Changing an antibody Fv against a CdiI immunity protein

The starting design is an antibody Fv modelled against a CdiI immunity protein domain-containing protein from Enterobacterales. Both of its chains meet a surface made of loops and the helices beside them.

Target: MKKYKTIKMFLTTFFGTDADAYGETYSEIVDTATGLVTGLKDDLSDEVCEFLHEYPDNESATLYLNKLTDGQIGDVSFLHPSPVEFLQWLSSYLKQKRDNHHS

Starting design: VH: QVQLVQSGAEVKKPGESVKVSCKASGYTFTSYAIHWVRQAPGQGLEWMGWIAPGSGRTQYNEKFKGRVTITADKSTSTAYMELSSLRSEDTAVYYCARNERLLGYWGQGTTVTVSS VL: DIQMTQSPSSLSASVGDRVTITCKASQNVDNFLAWYQQKPGKAPKLLISSASGLQSGVPSRFSGSGSGTDFTLTISSLQPEDFATYFCQQLEFRHSTFGQGTKVEIK

This is the structural model for those sequences.
């Protein structure tokens, strides 16, 4: 799959069974990831926005993300409150971080 | 419509194990995590863990470390919670719940009584 | 682990009163917080998700606010059916914690 490579890398690198090495909360993990991977904040923000437009419902989003991650983190239903709501939060959080950096 | 139907009440002695079932219907079982939450008489809610049924990936509350096992059977759309080495303080109602905007769908509860 | 502290533990109120229940997290949980209502002998009912998102079928007199560490559930005009115990919950992928509950009783 060629589409959504940044989402794939982000989820498989930071949300596997060792995710607690990167933080205790979602925002801590995201802050760690964006600090470790140059350009992740912008690339991930853009991809999440596009993904949510294409897959706005949890069932289709879950199916696609499971295929995208190819079982490397198990099924993505562990993302709370749901995969779509997690990505919606992530989109807003990354946009806030980008705006704060450019102010 | 989403339903979670749990197995019936159990009476156990200290040191035994209990396995509670939660049969899911009305949705794609592998698309949503199943959580287990218990409530002792007159007490608050206590999160025990979750399972992602598609993979079997689990996360447990450290309090129950080594005593709780959560499993799922995709062919029957059923999640299970097994609690071993039971103590009297494990007397509680045990709930399964499905996430969607957090825990929006709950089973009816399974009363487990541990007494000598 | 993240601890959730609710206050008050109980309160007495009359029908029509404005009721406010607070929940404080030991560290930042962003908006990953839910509010539940529970009546005796029944499973909890989800009222609010994502700190302020009112669930379908929940009366508009219920509202949630806050982010980060400090959260509030408000019942703008208490009704007879609202006498219950209320719980907050934070939920992240590794662990979840409920507040100890707030019992709302008739005065």

Numbering runs sequentially along each chain, rather than by an antibody scheme. Binder residues are marked VH or VL, and unmarked residues belong to the target. All structures and binding effects here are computed, not measured.

VH His35, VH Trp50, VH Asn99 and VL Leu91 surround the target's His80. The second VH loop holds Asp75 and nearby backbone through hydrogen bonds, while VL Phe32 and VL Phe93 lie against hydrophobic patches on either side of Tyr26. Each mutant is made from, and compared with, the best design so far, called the working design.

The first mutant is VL Glu92Gln, where the glutamate only grazes Glu24, Tyr26 and His80. With this change, predicted affinity increases. The glutamine rests against Thr25 and hydrogen-bonds to the Tyr26 backbone. Removing a negative charge near Glu24 plausibly helps, since the amide keeps a similar shape without the repulsion. This becomes the working design.

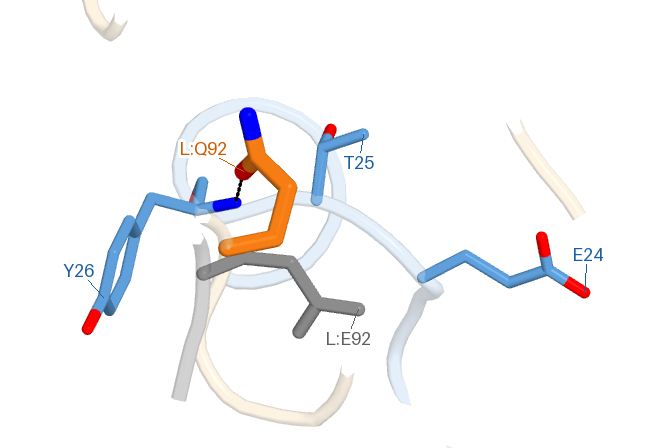
VL Glu92Gln beside Glu24, Thr25 and Tyr26, with the old side chain gray, the new one orange and target residues blue. Each close-up shows one of several predicted models, with close polar atoms joined by dashes; a bond that most other predictions lack is treated as absent in the text.

Next is VH Thr28Lys/Asn99Tyr. The threonine hydrogen-bonds to Glu59, and the asparagine to the backbone of Ser77 and Pro81. Relative to the working design, predicted binding deteriorates sharply. The mutant cannot be placed reliably on the target. A tyrosine may be too bulky beside the His80 loop, though the lysine could share the blame.

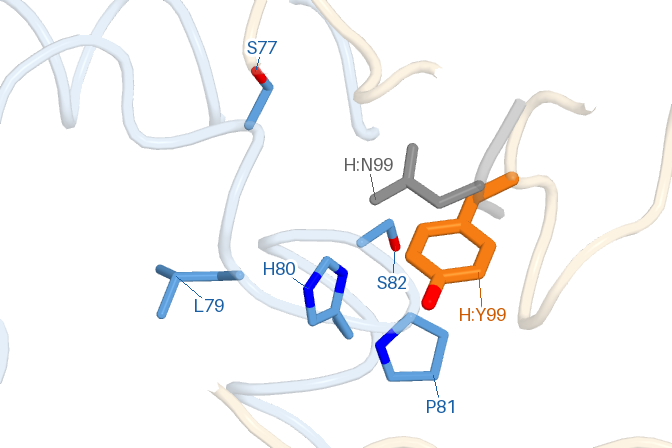
VH Asn99Tyr with Ser77, His80, Pro81 and Ser82.

VL Asn28Gly removes a side chain that brushes Thr25 and Ser27. It is predicted to leave binding about the same. The glycine stays marginally near Thr25, and elsewhere VH Trp50 gains a hydrogen bond to His80 as VH His35 loses contact with it. The asparagine seems to contribute little, and the change is not kept.

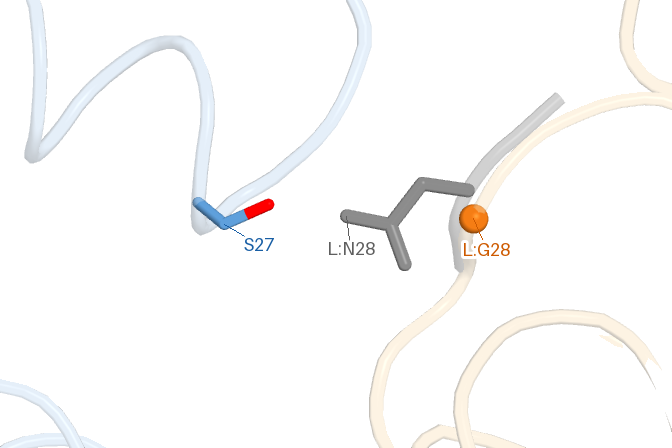
VL Asn28Gly next to Ser27.

VH Thr28Met/VL His95Thr replaces two hydrogen-bonding residues, the threonine paired with Glu59 and the histidine with the Glu24 backbone. In the computation, the pair strengthens binding. The methionine lies against Leu63, the new VL threonine has no lasting contact, and VH Ser31 and VH Tyr32 settle against Thr62 and Asn58. A hydrophobic side chain may suit this helix face, although neither change is tested alone. Both enter the working design.

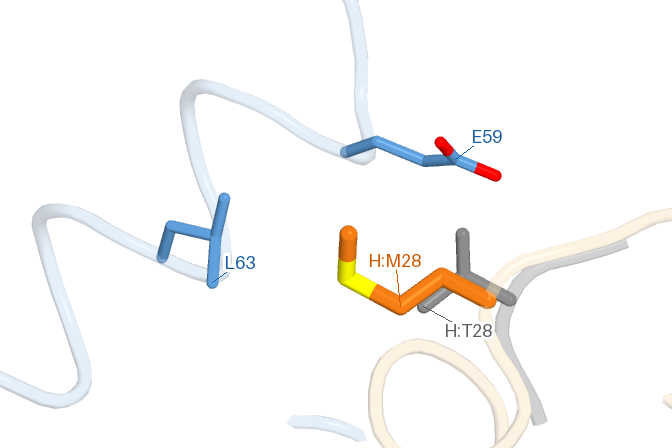
VH Thr28Met near Glu59 and Leu63.

VH Pro53Ser/VL Asn31Leu alters two peripheral residues, the proline just reaching Asp75 and Ser77 and the asparagine just reaching Trp89. With these in place, the target is predicted to be engaged less well. The serine remains marginal, the leucine finds no stable partner, and VH Arg101 loses its packing and salt bridge with Glu85. The proline may help shape its loop, but the local contacts do not explain that distant loss.

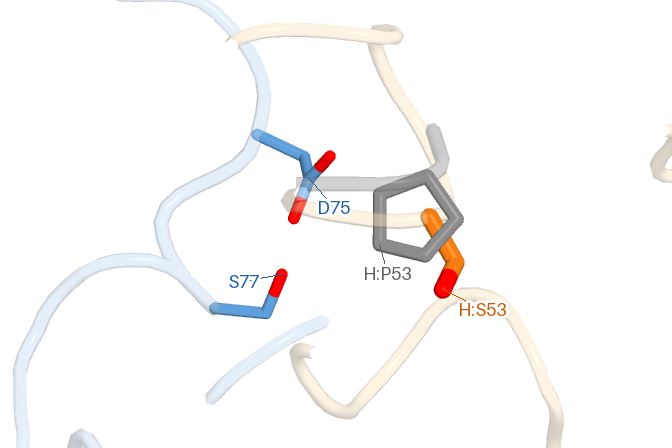
VH Pro53Ser beside Asp75 and Ser77.

In VH Ala52His/Ser55Lys, the alanine sits at the edge of contact with Asp75, Ser77 and Phe78, while the serine touches Gly74 and hydrogen-bonds to Asp75 through both side chain and backbone. Predicted binding is much weaker than for the working design, and no dependable binding arrangement emerges. Lysine might look a natural partner for aspartate, but two larger residues probably crowd a closely fitted turn, and the serine hydroxyl is lost.

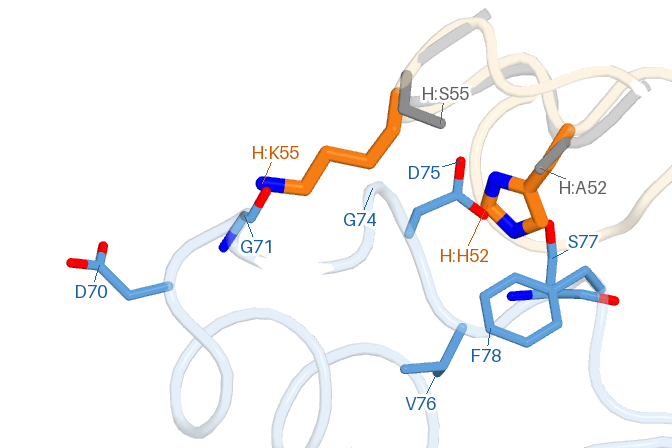
VH Ala52His/Ser55Lys overlaid on the working design's pose, with Gly74, Asp75, Ser77 and Phe78.

VL Phe32Val/Gln92Leu changes the ring that rests on Tyr26, Pro81 and Trp89, along with the glutamine that contacts Thr25 and the Tyr26 backbone. Affinity will probably fall steeply, according to the model, which finds no convincing placement. Valine cannot span the same surface as phenylalanine, and a leucine side chain cannot hydrogen-bond, so either loss could matter.

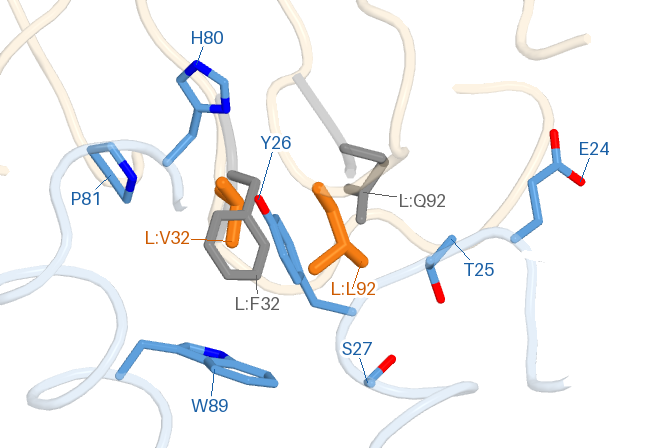
VL Phe32Val/Gln92Leu superimposed on the working design's pose, with Thr25, Tyr26, Pro81 and Trp89.

VL Gln92Glu/Phe93Tyr restores the original glutamate in place of the glutamine beside Thr25 and Tyr26, and adds a hydroxyl to the ring lying against Phe15, Ala19, Tyr26 and Phe78. Compared with the working design, computed binding worsens greatly. The glutamate still bonds to the Tyr26 backbone. The tyrosine leaves Phe15, Ala19 and Phe78, lies along Glu24, Thr25, Tyr26 and Ile29, and hydrogen-bonds to the Gly23 backbone. Its hydroxyl may be unwelcome in the hydrophobic pocket, while the returning charge probably adds a cost.

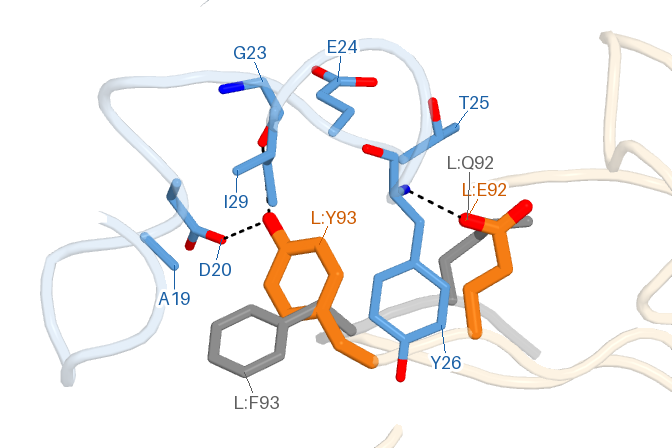
VL Gln92Glu/Phe93Tyr among Ala19, Gly23, Glu24, Thr25, Tyr26 and Ile29.

VH Arg101Lys/Leu102Phe changes neighbors in the third VH loop. The arginine meets Glu85 through packing, a salt bridge and a backbone hydrogen bond, and the leucine touches Pro81. The pair is predicted to strengthen binding. Lysine keeps only the packing against Glu85, and phenylalanine stays on Pro81. Meanwhile VH Ala33 and the backbone of VL Gln92 gain contact with His80. Aromatic rings often stack well on proline, which may tighten the fit here, but the credit cannot be divided. Both changes are carried forward.

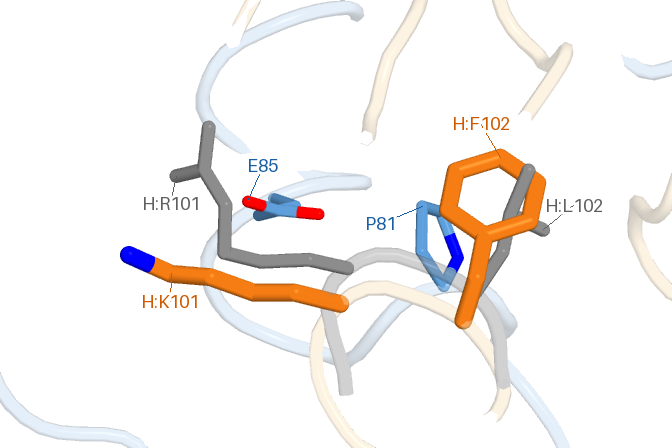
VH Arg101Lys/Leu102Phe with Pro81 and Glu85.

VH Ala52Met/VL Gln27Tyr enlarges two residues with only glancing contacts, the alanine near Asp75, Ser77 and Phe78 and the glutamine near Glu24, Thr25 and Glu28. In the calculations, this weakens binding greatly. The methionine presses against the alanine's neighbors, and the tyrosine touches Thr25 and hydrogen-bonds to Glu28. However, VH Gly54 loses its backbone bond to Asp75, and VH Tyr32 and VH Ala33 lose Glu59 and His80. The methionine may wedge the surfaces apart.

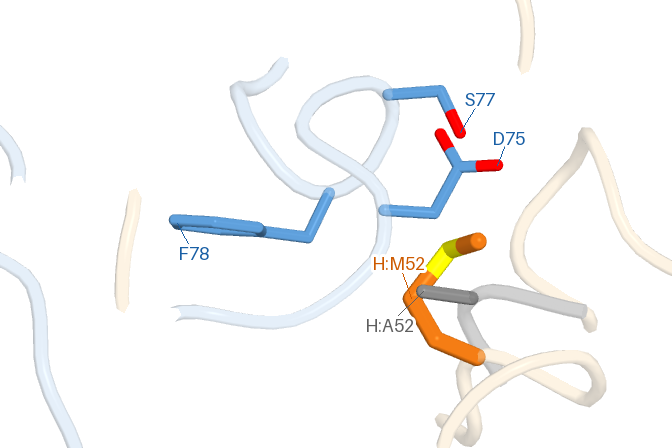
VH Ala52Met against Asp75, Ser77 and Phe78.

VH His35Thr shortens a residue that both touches and hydrogen-bonds to His80. The target is now predicted to be held far less well. Threonine makes no sustained contact, and VH Ala33 and the VL Gln92 backbone also lose His80, despite new hydrogen bonds to it from VH Trp50 and VH Asn99. Since the VL Asn28Gly mutant lost the histidine's contact without a predicted penalty, the ring may matter as much for filling and shaping this pocket as for its hydrogen bond.

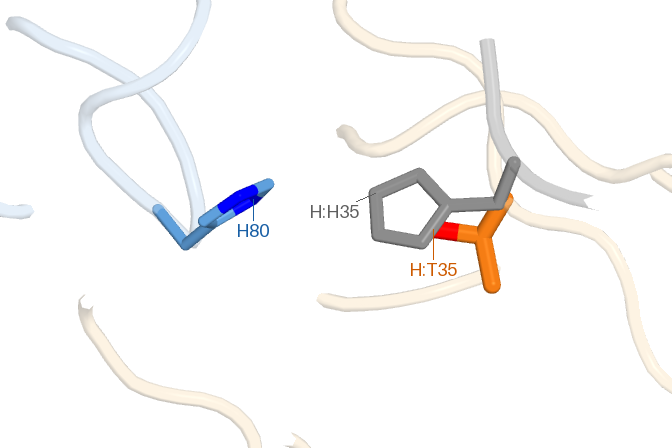
VH His35Thr facing His80.

VL Ser50Ile replaces a serine that skims Pro81 and Glu85. With it in place, modelled binding is about the same as for the working design. Isoleucine makes fuller contact with both residues, and VH Tyr32 gains a hydrogen bond to Glu59. Any benefit from covering the proline may be offset by putting a nonpolar group beside a carboxylate. The serine stays.

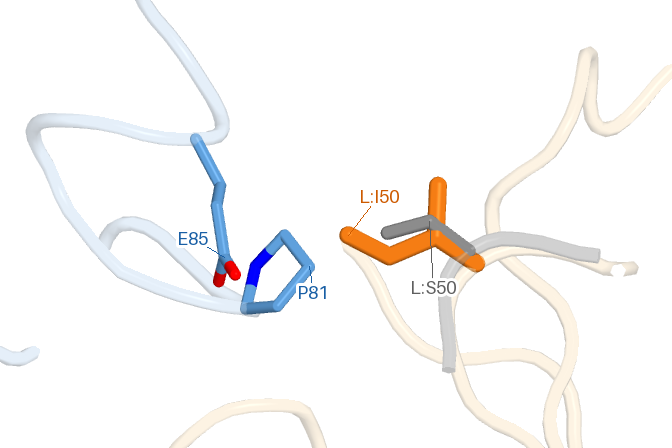
VL Ser50Ile beside Pro81 and Glu85.

In VH Asn99Ser/Lys101Val, the asparagine touches His80 and bonds to the Pro81 backbone, while the lysine lies along Glu85. Affinity is expected to decrease. The serine hardly reaches His80 or Pro81, and the valine still touches Glu85 but offers it no positive charge. The lost hydrogen bond and the lost charge are both plausible causes.

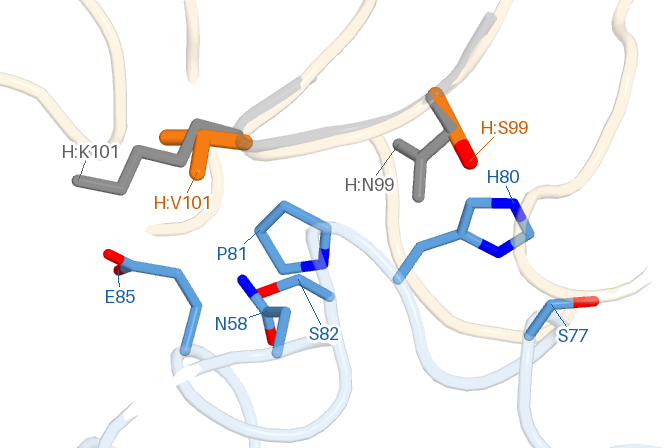
VH Asn99Ser/Lys101Val with His80, Pro81 and Glu85.

VL Asp30Glu/Phe32Ile changes the aspartate that bonds to Ser27 and touches Trp89, together with the ring set against Tyr26, Pro81 and Trp89. Against the working design, predicted binding drops markedly, and the complex has no trustworthy geometry. A branched side chain may again be a poor substitute for the flat ring, though the longer acid could also disturb the fit.

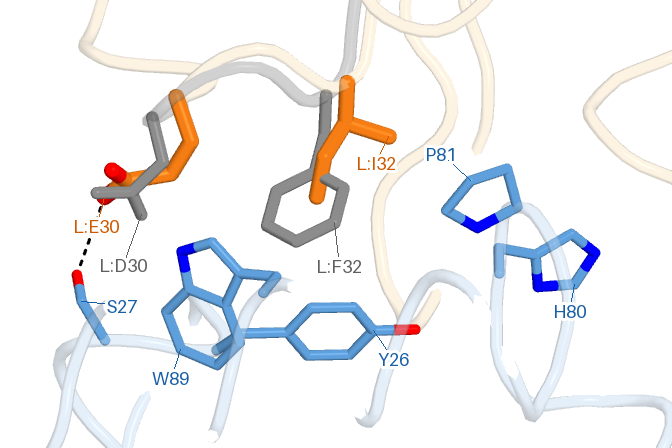
VL Asp30Glu/Phe32Ile near Tyr26, Ser27, Pro81 and Trp89.

VH Ala52Val/VL Phe32Tyr makes modest additions to the alanine bordering Asp75, Ser77 and Phe78 and to the same ring on Tyr26, Pro81 and Trp89. It is predicted to weaken binding severely. The Fv adopts a different pose, with the valine against Thr32, Gly35 and Leu36 and the tyrosine faintly touching Met9. The original site may lack room for one or both additions.

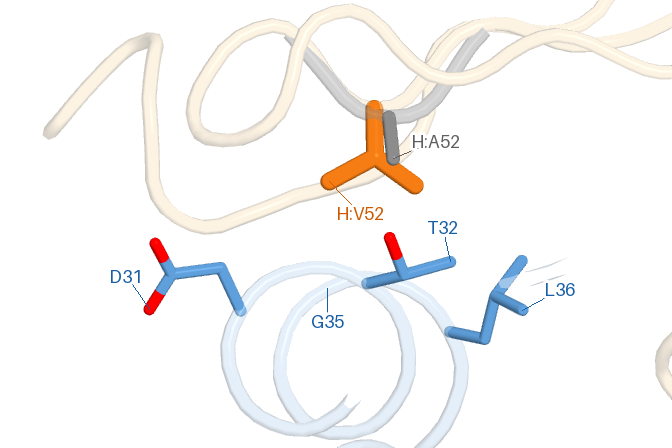
VH Ala52Val, with the working design laid onto the mutant's pose, near Asp31, Thr32, Gly35 and Leu36.

VH Ala52Leu changes only that alanine, with its slight contacts to Asp75, Ser77 and Phe78. In the model, it weakens binding greatly. Leucine contacts Ser77 and Phe78, but VH Met28, VH Tyr32 and VH Ala33 lose Leu63, Glu59 and His80, and new VL hydrogen bonds to Trp89 and Tyr26 do not compensate. Extra bulk here seems to displace the first VH loop from the target. That fits the histidine, methionine and valine mutants too, and shows how a lightly contacting residue can still have no room to grow.

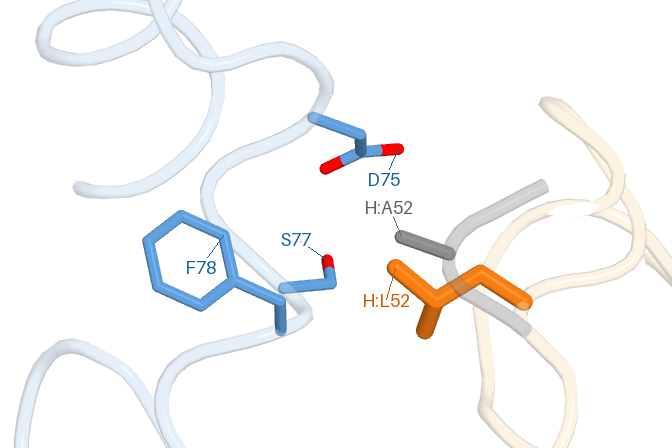
VH Ala52Leu beside Asp75, Ser77 and Phe78.

The best design overall combines VH Thr28Met/Arg101Lys/Leu102Phe with VL Glu92Gln/His95Thr. It is predicted to bind far better than the start, and its interface is modelled with confidence.

Final design: VH: QVQLVQSGAEVKKPGESVKVSCKASGYMFTSYAIHWVRQAPGQGLEWMGWIAPGSGRTQYNEKFKGRVTITADKSTSTAYMELSSLRSEDTAVYYCARNEKFLGYWGQGTTVTVSS VL: DIQMTQSPSSLSASVGDRVTITCKASQNVDNFLAWYQQKPGKAPKLLISSASGLQSGVPSRFSGSGSGTDFTLTISSLQPEDFATYFCQQLQFRTSTFGQGTKVEIK

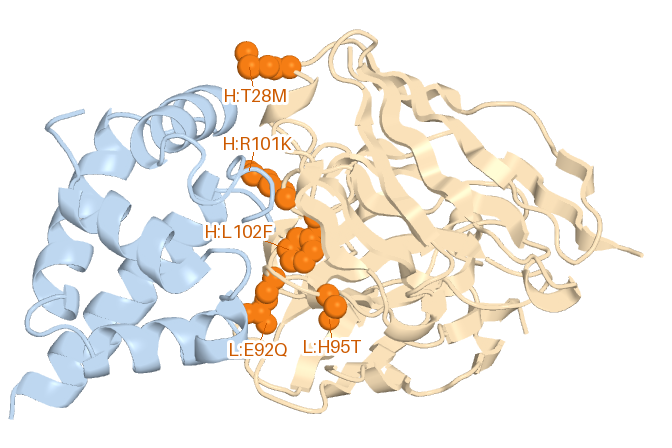
The final complex, with the target pale blue, the binder pale orange and side chains that differ from the start as orange spheres.

The predictions favor a binder that closely surrounds His80 and Pro81, using VH His35, VH Trp50, VH Asn99 and VL Leu91. They favor a small alanine at VH 52 and a neutral amide at VL 92. With less certainty, because the changes came in pairs, they favor phenylalanine at VL 32 and VL 93 for the hydrophobic patches, serine at VH 55 for Asp75, methionine at VH 28 for Leu63, and lysine and phenylalanine at VH 101 and VH 102 for Glu85 and Pro81. VH Arg57 bonds to target backbone and touches Phe78, but is never varied, while VL 28 and VL 50 tolerate the changes tried. The predictions argue against bulk at VH 52, a shortened side chain at VH 35, negative charge at VL 92 and, more tentatively, shrinking or hydroxylating the VL phenylalanines. An added contact seems worthwhile only when the surrounding fit survives.